# Refining a nanobody against a Triticinae LRR protein

The starting design is a nanobody (VHH) that lays CDR3 across the strands of a leucine-rich repeat domain, with CDR1 and CDR2 reaching the neighbouring loops. Its target is the disease resistance R13L4/SHOC-2-like LRR domain-containing protein from Triticinae. All structures and binding effects here are computed, not measured.

Target: EIEEDEEEFLSSICELGKAGLESLHIFVKEAADEYFERSWFPDPQCGLRELIIAGDSLSKVPTWVASLVNLEKLCISMDVINESDVEILRSLPSLRHLHIHVYEDDVESRAAMEKAMKEHPNRPTLVWYED

Starting design: QVQLVESGGGLVQPGGSLRLSCAASGFTLRGYNVAWFRQAPGKEREGVSWLRASGGTTTYVDSVKDRFTISRHNANNTVYLQMNMLKPEDTAIYYCAAISVFDESREPSAFFYWGQGTQVTVSS

Structure prediction before any mutation:
Amino acid sequence: EIEEDEEEFLSSICELGKAGLESLHIFVKEAADEYFERSWFPDPQCGLRELIIAGDSLSKVPTWVASLVNLEKLCISMDVINESDVEILRSLPSLRHLHIHVYEDDVESRAAMEKAMKEHPNRPTLVWYED
Amino acid sequence: QVQLVESGGGLVQPGGSLRLSCAASGFTLRGYNVAWFRQAPGKEREGVSWLRASGGTTTYVDSVKDRFTISRHNANNTVYLQMNMLKPEDTAIYYCAAISVFDESREPSAFFYWGQGTQVTVSS
């Protein structure tokens, strides 16, 4: 079942992070949004510092990303950016680098993200990848 | 189903031109860095040209510089390689490949999606 697969996947990421894995690349194919909608993460002490979610774009930032308290760099491909996405990324305490590839540009959402990163304690570097 | 399909290869005389096409299905190619690689008989696969999704920056190996042009046509979900002033040493199987927009690698081992290749033969 997808729910069991997602839980096992997230648990495996956490176990790898505890074993010293600092960087993870995930290559998303079409329709993978269902895999990334769970809000639960099994261990907040996951040591992952870099996460790259590439490939086809996501409709939203996966809520479990918010649990990656040691995450310093996030690269993610998005259809659009919503307010909930900004809130998740704003909440990442260790974030220092944010790279966003956006298919549908939205001036207000881009401005909101830029403001959030400037107000963030670490002032993460924000890089936009555009068509 | 994710797929890259090359076409446009063939036999051409020295000095001639060919245009290779790389059509993608199952994903939107505009969001990927795309490259052309080639492999001559008995040789290792080598890079020919690279096109970055963001900003559209193009790069070429020195031996094809000013003769080859890589371009993207978003309406067809296709990348092209225009090959002019072809020489016998350009004879090879040409492969199209795609990699994450976030990955700047130009090495074949980093590329995730690959086509099956199309033969280009330059002979008098």
């Amino acid at each position: 079942e997808i729910e069991e697969d997602e839980e096992e996947f997230l648990s495996s990421i956490c176990e790898l992070g505890k074993a010293g894995l600092e960087s993870l690349h995930i290559f998303v194919k079409e329709a993978a949004d269902e895999y990334f909608e769970r809000s639960w993460f099994p261990d907040p002490q996951c040591g992952l510092r870099e996460l790259i979610i590439a490939g086809d774009s996501l409709s939203k930032v996966p809520t479990w990303v918010a649990s990656l308290v040691n995450l310093e760099k996030l690269c993610i491909s998005m259809d659009v950016i919503n307010e909930s996405d900004v809130e998740i990324l704003r909440s990442l305490p260790s974030l220092r680098h944010l790279h966003i590839h956006v298919y549908e540009d939205d001036v207000e959402s881009r401005a909101a993200m830029e403001k959030a990163m400037k107000e963030h304690p670490n002032r993460p570097t924000l890089v936009w990848y555009e068509d | 189903q994710v797929q890259l399909v090359e076409s446009g290869g063939g036999l051409v005389q020295p000095g001639g031109s060919l245009r290779l096409s790389c059509a993608a299905s199952g994903f939107t190619l505009r969001g990927y860095n795309v490259a052309w690689f080639r492999q001559a008989p008995g040789k290792e696969r080598e890079g020919v040209s690279w096109l970055r999704a963001s900003g559209g920056t193009t790069t070429y190996v020195d031996s094809v510089k000013d003769r080859f042009t890589i371009s993207r046509h978003n309406a067809n979900n296709t990348v092209y390689l225009q090959m002019n002033m072809l020489k016998p040493e350009d004879t090879a199987i040409y492969y199209c490949a795609a990699i994450s927009v976030f990955d700047e690698s130009r090495e074949p081992s980093a590329f995730f999606y690959w086509g099956q290749g199309t033969q280009v033969t330059v002979s008098s």

Numbering is sequential along each chain and follows no antibody scheme. Substitutions are always in the binder, and each step is compared with the baseline, the best design so far.

## Step 1: Thr28Arg

Thr28 in CDR1 only grazes target Asp56 and Tyr103. What does a long, positive side chain do here?

Result: The variant is predicted to bind more tightly and becomes the baseline. Arg28 forms salt bridges with target Asp56 and Asp79, hydrogen-bonds through its backbone to Asp56 and rests against Tyr103. Binder Arg30 also gains a hydrogen bond to that tyrosine's backbone. Charge pairing with the acidic loops probably drives the gain.

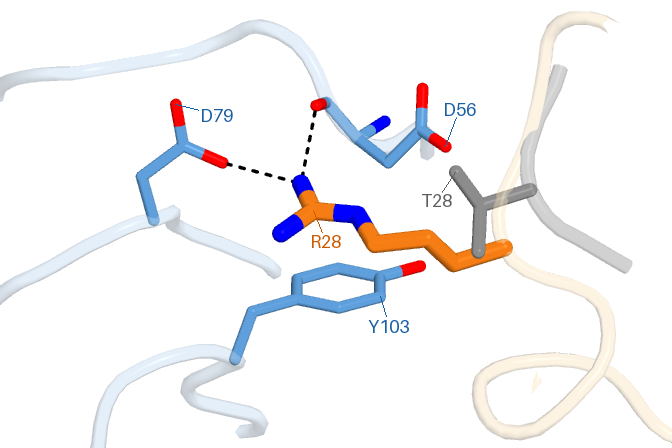
Thr28Arg beside target Asp56, Asp79 and Tyr103, with the old side chain gray, the new one orange and target residues blue. Each close-up shows one of several predicted models, with close polar atoms joined by dashes; the text goes by what most predictions agree on, which may be fewer bonds.

## Step 2: Gly31Ala

Gly31 in CDR1 lightly touches target His101 and Tyr103. How does an added methyl group fare?

Result: It ranks worse. Ala31 merely brushes target Gly55 and His101, while binder Arg28 and Arg30 lose contacts with target Tyr103, and Arg30 its salt bridge. The loop may need glycine's small size or flexibility.

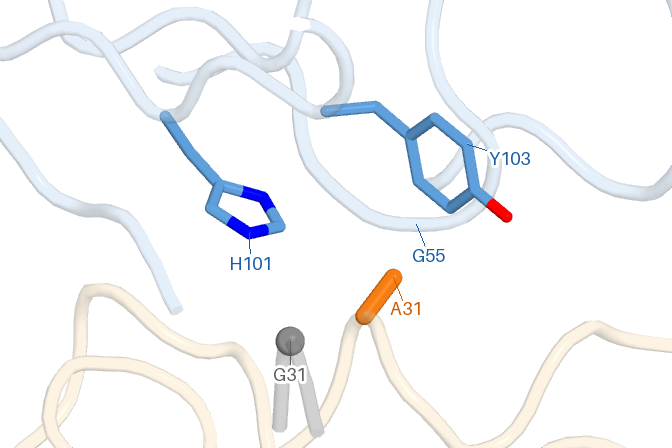
Gly31Ala with target Gly55, His101 and Tyr103.

## Step 3: Arg30Asn

Arg30 in CDR1 hydrogen-bonds to the backbone of target Tyr103 and forms a salt bridge with Asp131. What follows from a shorter, neutral residue?

Result: The rank is about the same, so the baseline stays. Asn30 lies against target Tyr103 and hydrogen-bonds through its backbone to His101, perhaps offsetting the lost bonds.

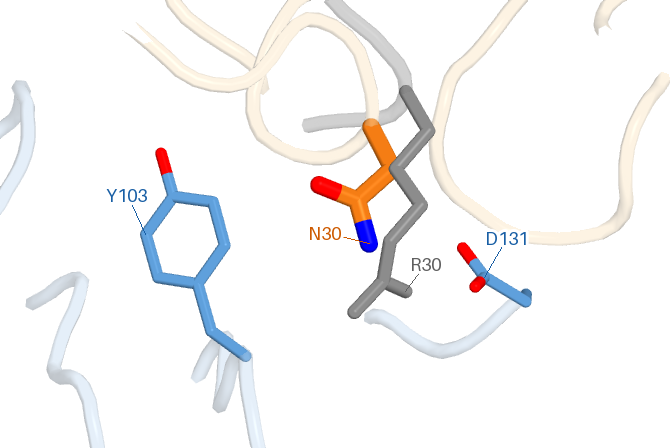
Arg30Asn with target Tyr103 and Asp131.

## Step 4: Arg30Lys

Lysine retains the positive charge with which Arg30 meets target Asp131. How does it compare?

Result: The predicted effect is neutral, and arginine stays. Lys30 keeps the hydrogen bond to target Tyr103's backbone without the salt bridge, which again looks dispensable.

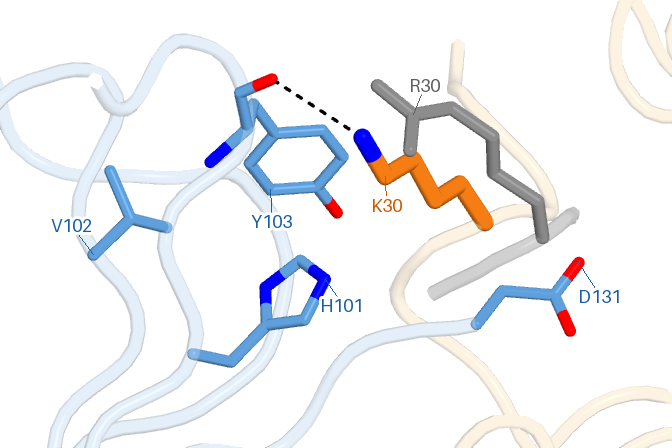
Arg30Lys with target His101, Tyr103 and Asp131.

## Step 5: Ser54Arg + Ser100Gln + Tyr113Met

Ser54 in CDR2 touches target Tyr129 and hydrogen-bonds to Glu130's backbone. In CDR3, Ser100 grazes target Ala54 and Tyr113 leans on target Phe27. What happens when all three change?

Result: The variant underperforms badly in silico. No reliable binding pose emerges, so contacts cannot show which substitution is responsible.

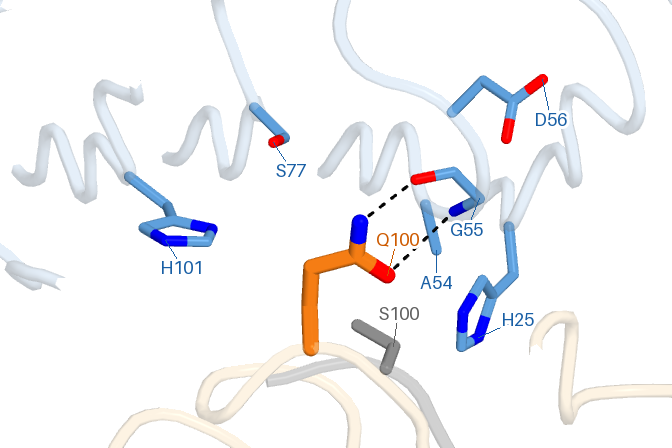
Ser100Gln with target His25, Ala54, Asp56 and His101.

## Step 6: Ser100Asp

Ser100 has only its faint contact with target Ala54. What does a carboxylate do in its place?

Result: The predicted effect is positive, giving a new baseline. Asp100 hydrogen-bonds to target His25 and sits against target Phe27 and Ala54. The short acidic side chain seems well placed to accept a bond from the histidine.

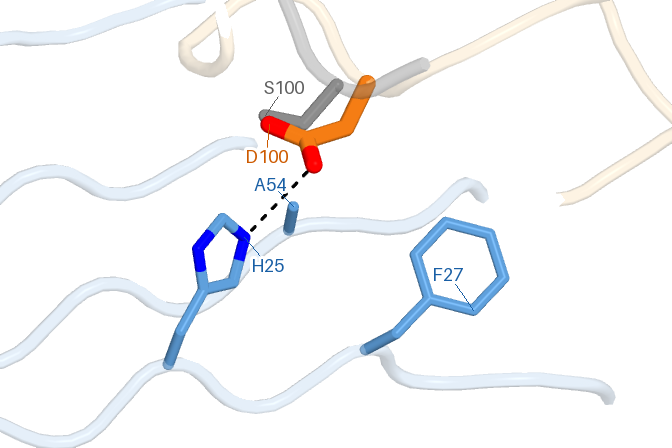
Ser100Asp with target His25, Phe27 and Ala54.

## Step 7: Phe102Asn

Phe102 in CDR3 lies on target Ile52, Cys75, Ile76, Ser77, His99 and Tyr129. How does a small amide fare there?

Result: It ranks far worse, and the complex cannot be modelled with confidence. Asparagine probably leaves this largely nonpolar patch poorly covered.

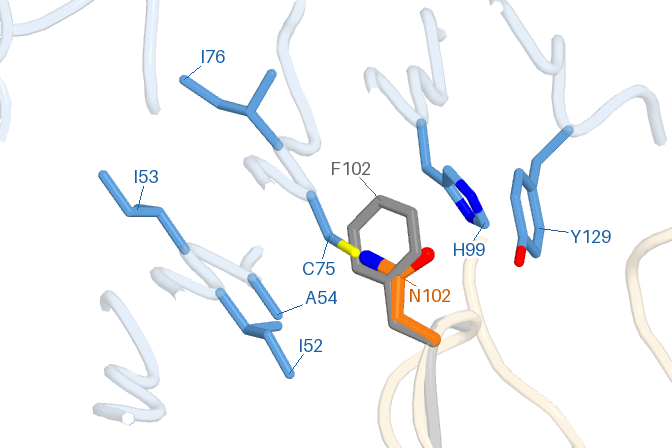
Phe102Asn, laid onto the earlier design's pose, with target Ile52, Cys75, Ile76, His99 and Tyr129.

## Step 8: Ile99Ala + Asp103Thr + Phe112Ile

In CDR3, Ile99 has no lasting target contact, Asp103 skims target His25 and Phe112 rests on target Phe27. What is their combined effect?

Result: The variant outperforms the baseline in silico, and all three substitutions carry forward. Each position keeps its previous contact pattern, so the contacts neither explain the gain nor single out its source.

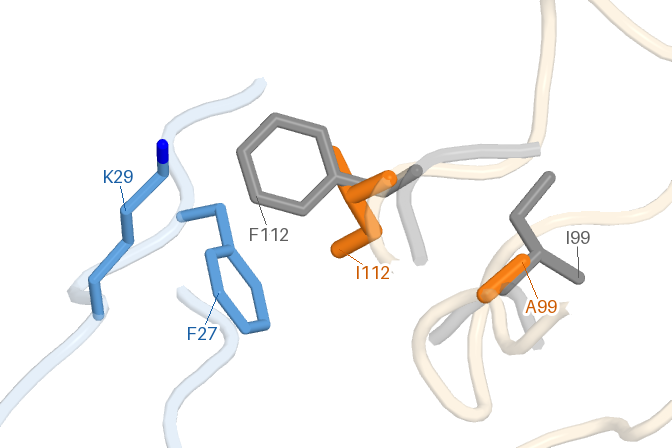
Phe112Ile and Ile99Ala with target Phe27 and Lys29.

## Step 9: Ser54Arg

Ser54 still meets target Tyr129 and the backbone of Glu130. What does arginine do on its own?

Result: This design is predicted to bind more weakly. Arg54 keeps the contact with target Tyr129 but loses the hydrogen bond, which a small hydroxyl seems better placed to make.

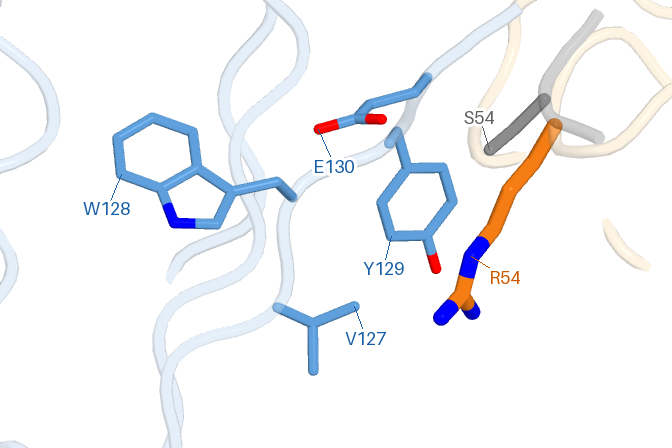
Ser54Arg with target Trp128, Tyr129 and Glu130.

## Step 10: Arg106Asp

Arg106 in CDR3 makes no steady contact with the target. Does reversing its charge matter?

Result: The rank is essentially unchanged, and the baseline stands. Asp106 also stays clear of the target, which probably explains the indifference.

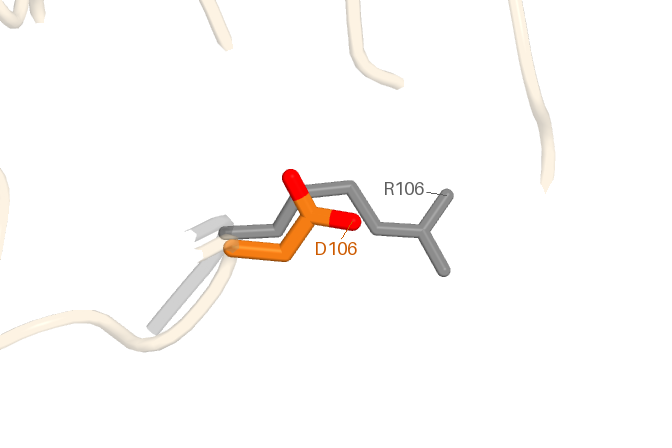
Arg106Asp, with no target residue close enough to draw.

## Step 11: Leu29Phe + Ala53Ser

Leu29 in CDR1 has no persistent target contact, and Ala53 in CDR2 brushes target Glu130 and Asp131. How do a ring and a hydroxyl fare?

Result: The pair is superior by the score and becomes the baseline. Neither residue adds a contact, but binder Arg28 and Tyr32 now press against target Asp56. One or both substitutions may reposition CDR1.

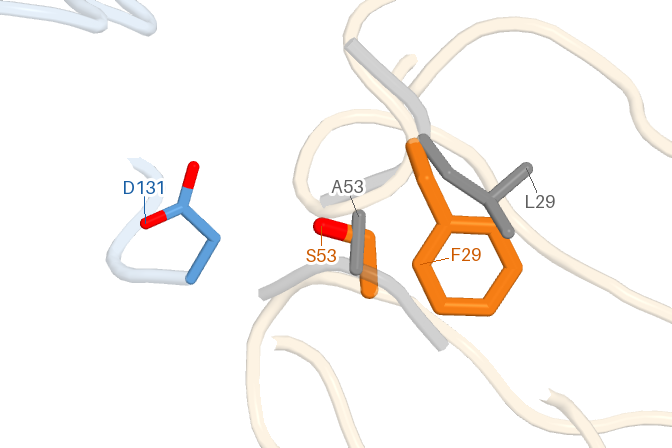
Ala53Ser and Leu29Phe with target Asp131.

## Step 12: Phe27Tyr + Arg52Tyr + Phe102Trp

Binder Phe27 in CDR1 grazes target Asp56, Arg52 in CDR2 grazes target Tyr129, and Phe102 covers the strand patch. What comes of these aromatic substitutions?

Result: The predicted effect is strongly negative. Tyr27 hydrogen-bonds to target Asp79, and Trp102 spreads further and bonds to target Ser77. However, Tyr52 has no steady contact, and binder Arg28 loses its hydrogen bonds and packing with target Asp56. The new contacts may come at the expense of CDR1's fit, though no single substitution can be blamed.

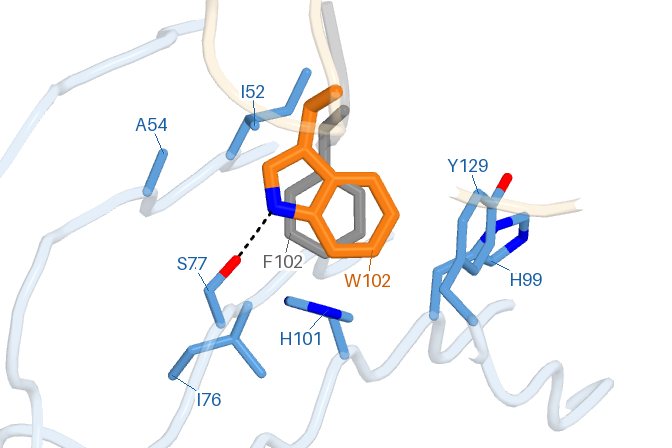
Phe102Trp with target Ile52, Ser77, His99, His101 and Tyr129.

## Step 13: Phe27Asn + Tyr32Val + Ser54Thr

Binder Phe27 skims target Asp56, while Tyr32 in CDR1 hydrogen-bonds to it and touches target Phe27. Ser54 bonds to target Glu130's backbone. How does this trio rank?

Result: It is far inferior by the score. Asn27 and Val32 have no stable contacts, Thr54 lacks the hydrogen bond, and binder Arg28 loses its backbone bond to target Asp56. These losses apparently outweigh new bonds from binder Ser53 and Tyr113.

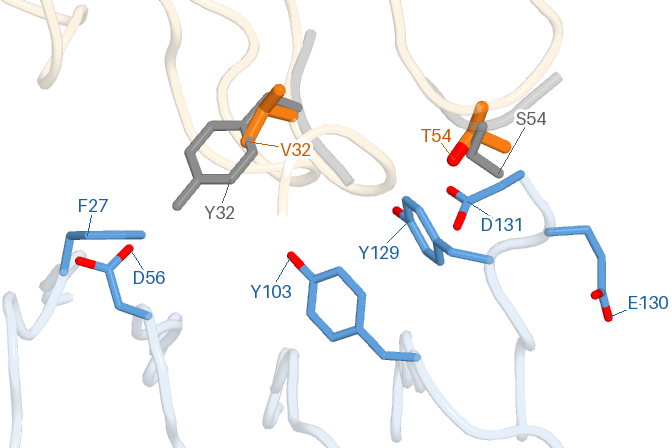
Ser54Thr and Tyr32Val with target Phe27, Asp56, Tyr129 and Glu130.

## Step 14: Arg28Tyr + Ser53Tyr

Arg28 now holds target Asp56 and forms salt bridges with Asp79 and Glu104, while Ser53 barely reaches target Glu130 and Asp131. What do tyrosines do here?

Result: The variant is predicted to bind much more weakly. Tyr28 still touches target Asp56 and Tyr103 but forms no salt bridges. Tyr53 takes over binder Ser54's contacts with target Tyr129 and Glu130. Either change could contribute to the drop.

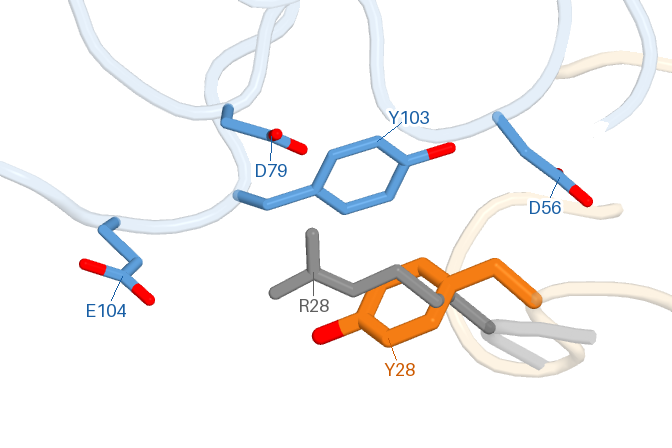
Arg28Tyr with target Asp56, Asp79, Tyr103 and Glu104.

## Step 15: Ser53Gly + Ser54Ile + Val101Ile

Ser53 and Ser54 sit by target Glu130, and Val101 in CDR3 rests on target His101 and Tyr129. What follows from these nonpolar substitutions?

Result: The design ranks much worse. Gly53 loses touch, Ile54 has no side-chain hydroxyl to bond with, and Ile101 keeps only target His101. CDR1 also loses contacts with target Asp56, suggesting a wider shift.

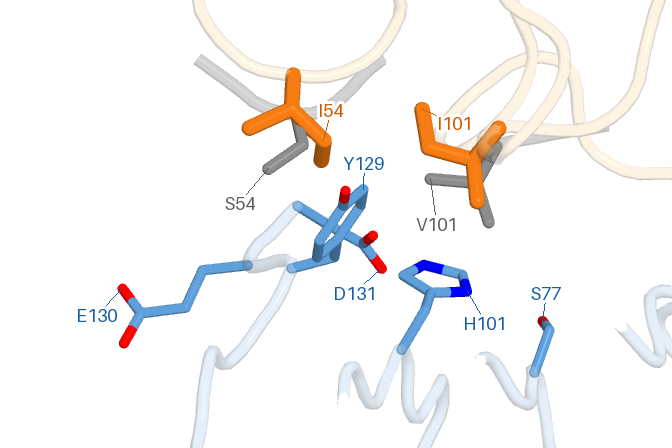
Ser54Ile and Val101Ile with target His101, Tyr129 and Glu130.

## Step 16: Arg30Leu

Arg30 packs against and bonds to target Tyr103 and Asp131. How does a hydrophobic residue compare?

Result: Leucine underperforms in silico. It only brushes target His101 and Asp131, and binder Arg28 loses its backbone bond to target Asp56. Since asparagine and lysine are tolerated, polarity seems to matter more than charge.

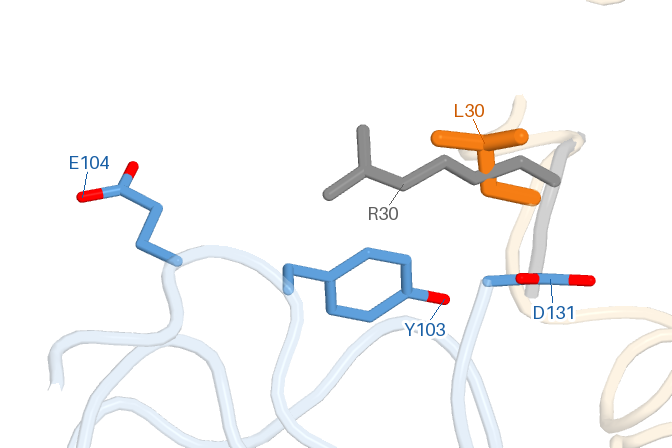
Arg30Leu with target Tyr103, Glu104 and Asp131.

## Step 17: Arg28Phe

Arg28 combines packing with polar bonds to target Asp56, Asp79 and Glu104. What does a plain ring do instead?

Result: The predicted effect is large and negative. Phe28 lies against target Asp56 and Tyr103 but makes no hydrogen bonds or salt bridges. This lone substitution suggests that packing cannot replace arginine's polar interactions.

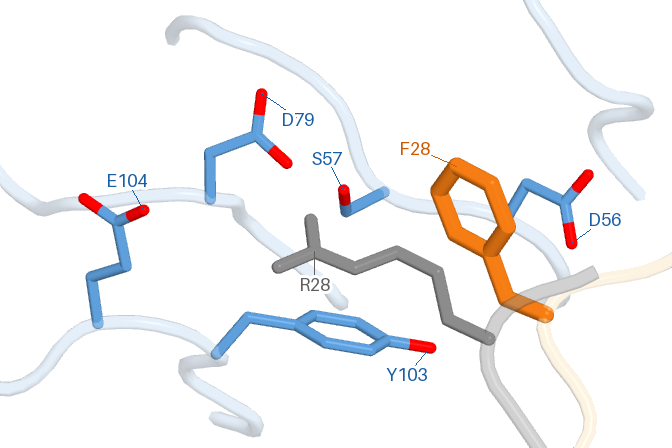
Arg28Phe with target Asp56, Asp79, Tyr103 and Glu104.

## Step 18: Phe102Ile

Phe102 spans the strands from target Ile52 to Tyr129. How does a branched hydrophobic side chain compare?

Result: It ranks far worse, with no trustworthy pose. Taken with the asparagine result, this suggests the patch needs a broad, flat ring as well as hydrophobicity.

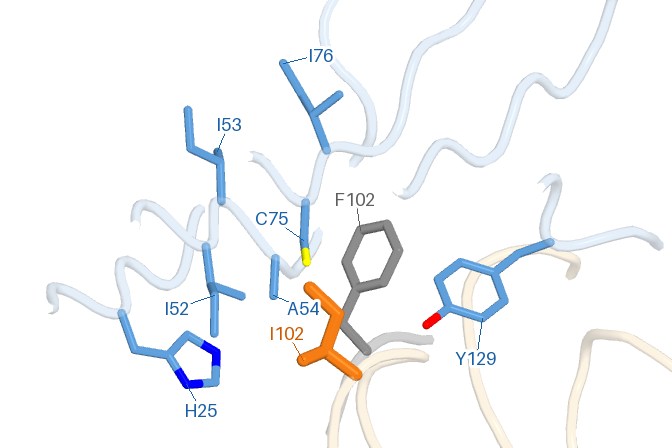
Phe102Ile with target Ile52, Ala54, Cys75, Ile76 and Tyr129.

## The best design

The baseline from step 11 is best overall. It carries Thr28Arg + Leu29Phe + Ala53Ser + Ile99Ala + Ser100Asp + Asp103Thr + Phe112Ile, ranks far better than the start and has a confidently predicted interface.

Final design: QVQLVESGGGLVQPGGSLRLSCAASGFRFRGYNVAWFRQAPGKEREGVSWLRSSGGTTTYVDSVKDRFTISRHNANNTVYLQMNMLKPEDTAIYYCAAADVFTESREPSAFIYWGQGTQVTVSS

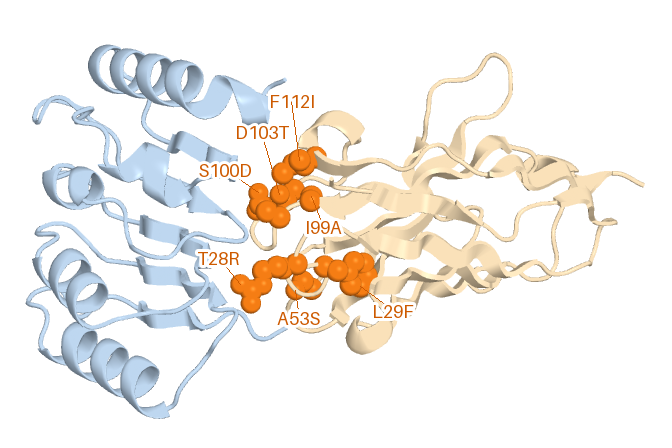
The whole final complex, with the target pale blue, the binder pale orange and side chains that differ from the start as orange spheres.

## What this target wants

The predictions favor phenylalanine at binder position 102 over the largely nonpolar strands, and arginine at 28 among target Asp56, Asp79 and Glu104. They also favor aspartate at 100 facing target His25, serine at 54 bonding to target Glu130's backbone, glycine at 31 and a polar residue at 30. Binder Tyr32, Val101, Ile112 and Tyr113 complete the modelled interface against target Phe27, Asp56, His101 and Tyr129, though none is tested alone.

The predictions argue against smaller or nonaromatic residues at 102, aromatic rings at 28, leucine at 30 and bulk at 31 or 54. Be wary, too, of added contacts that loosen CDR1's hold on target Asp56.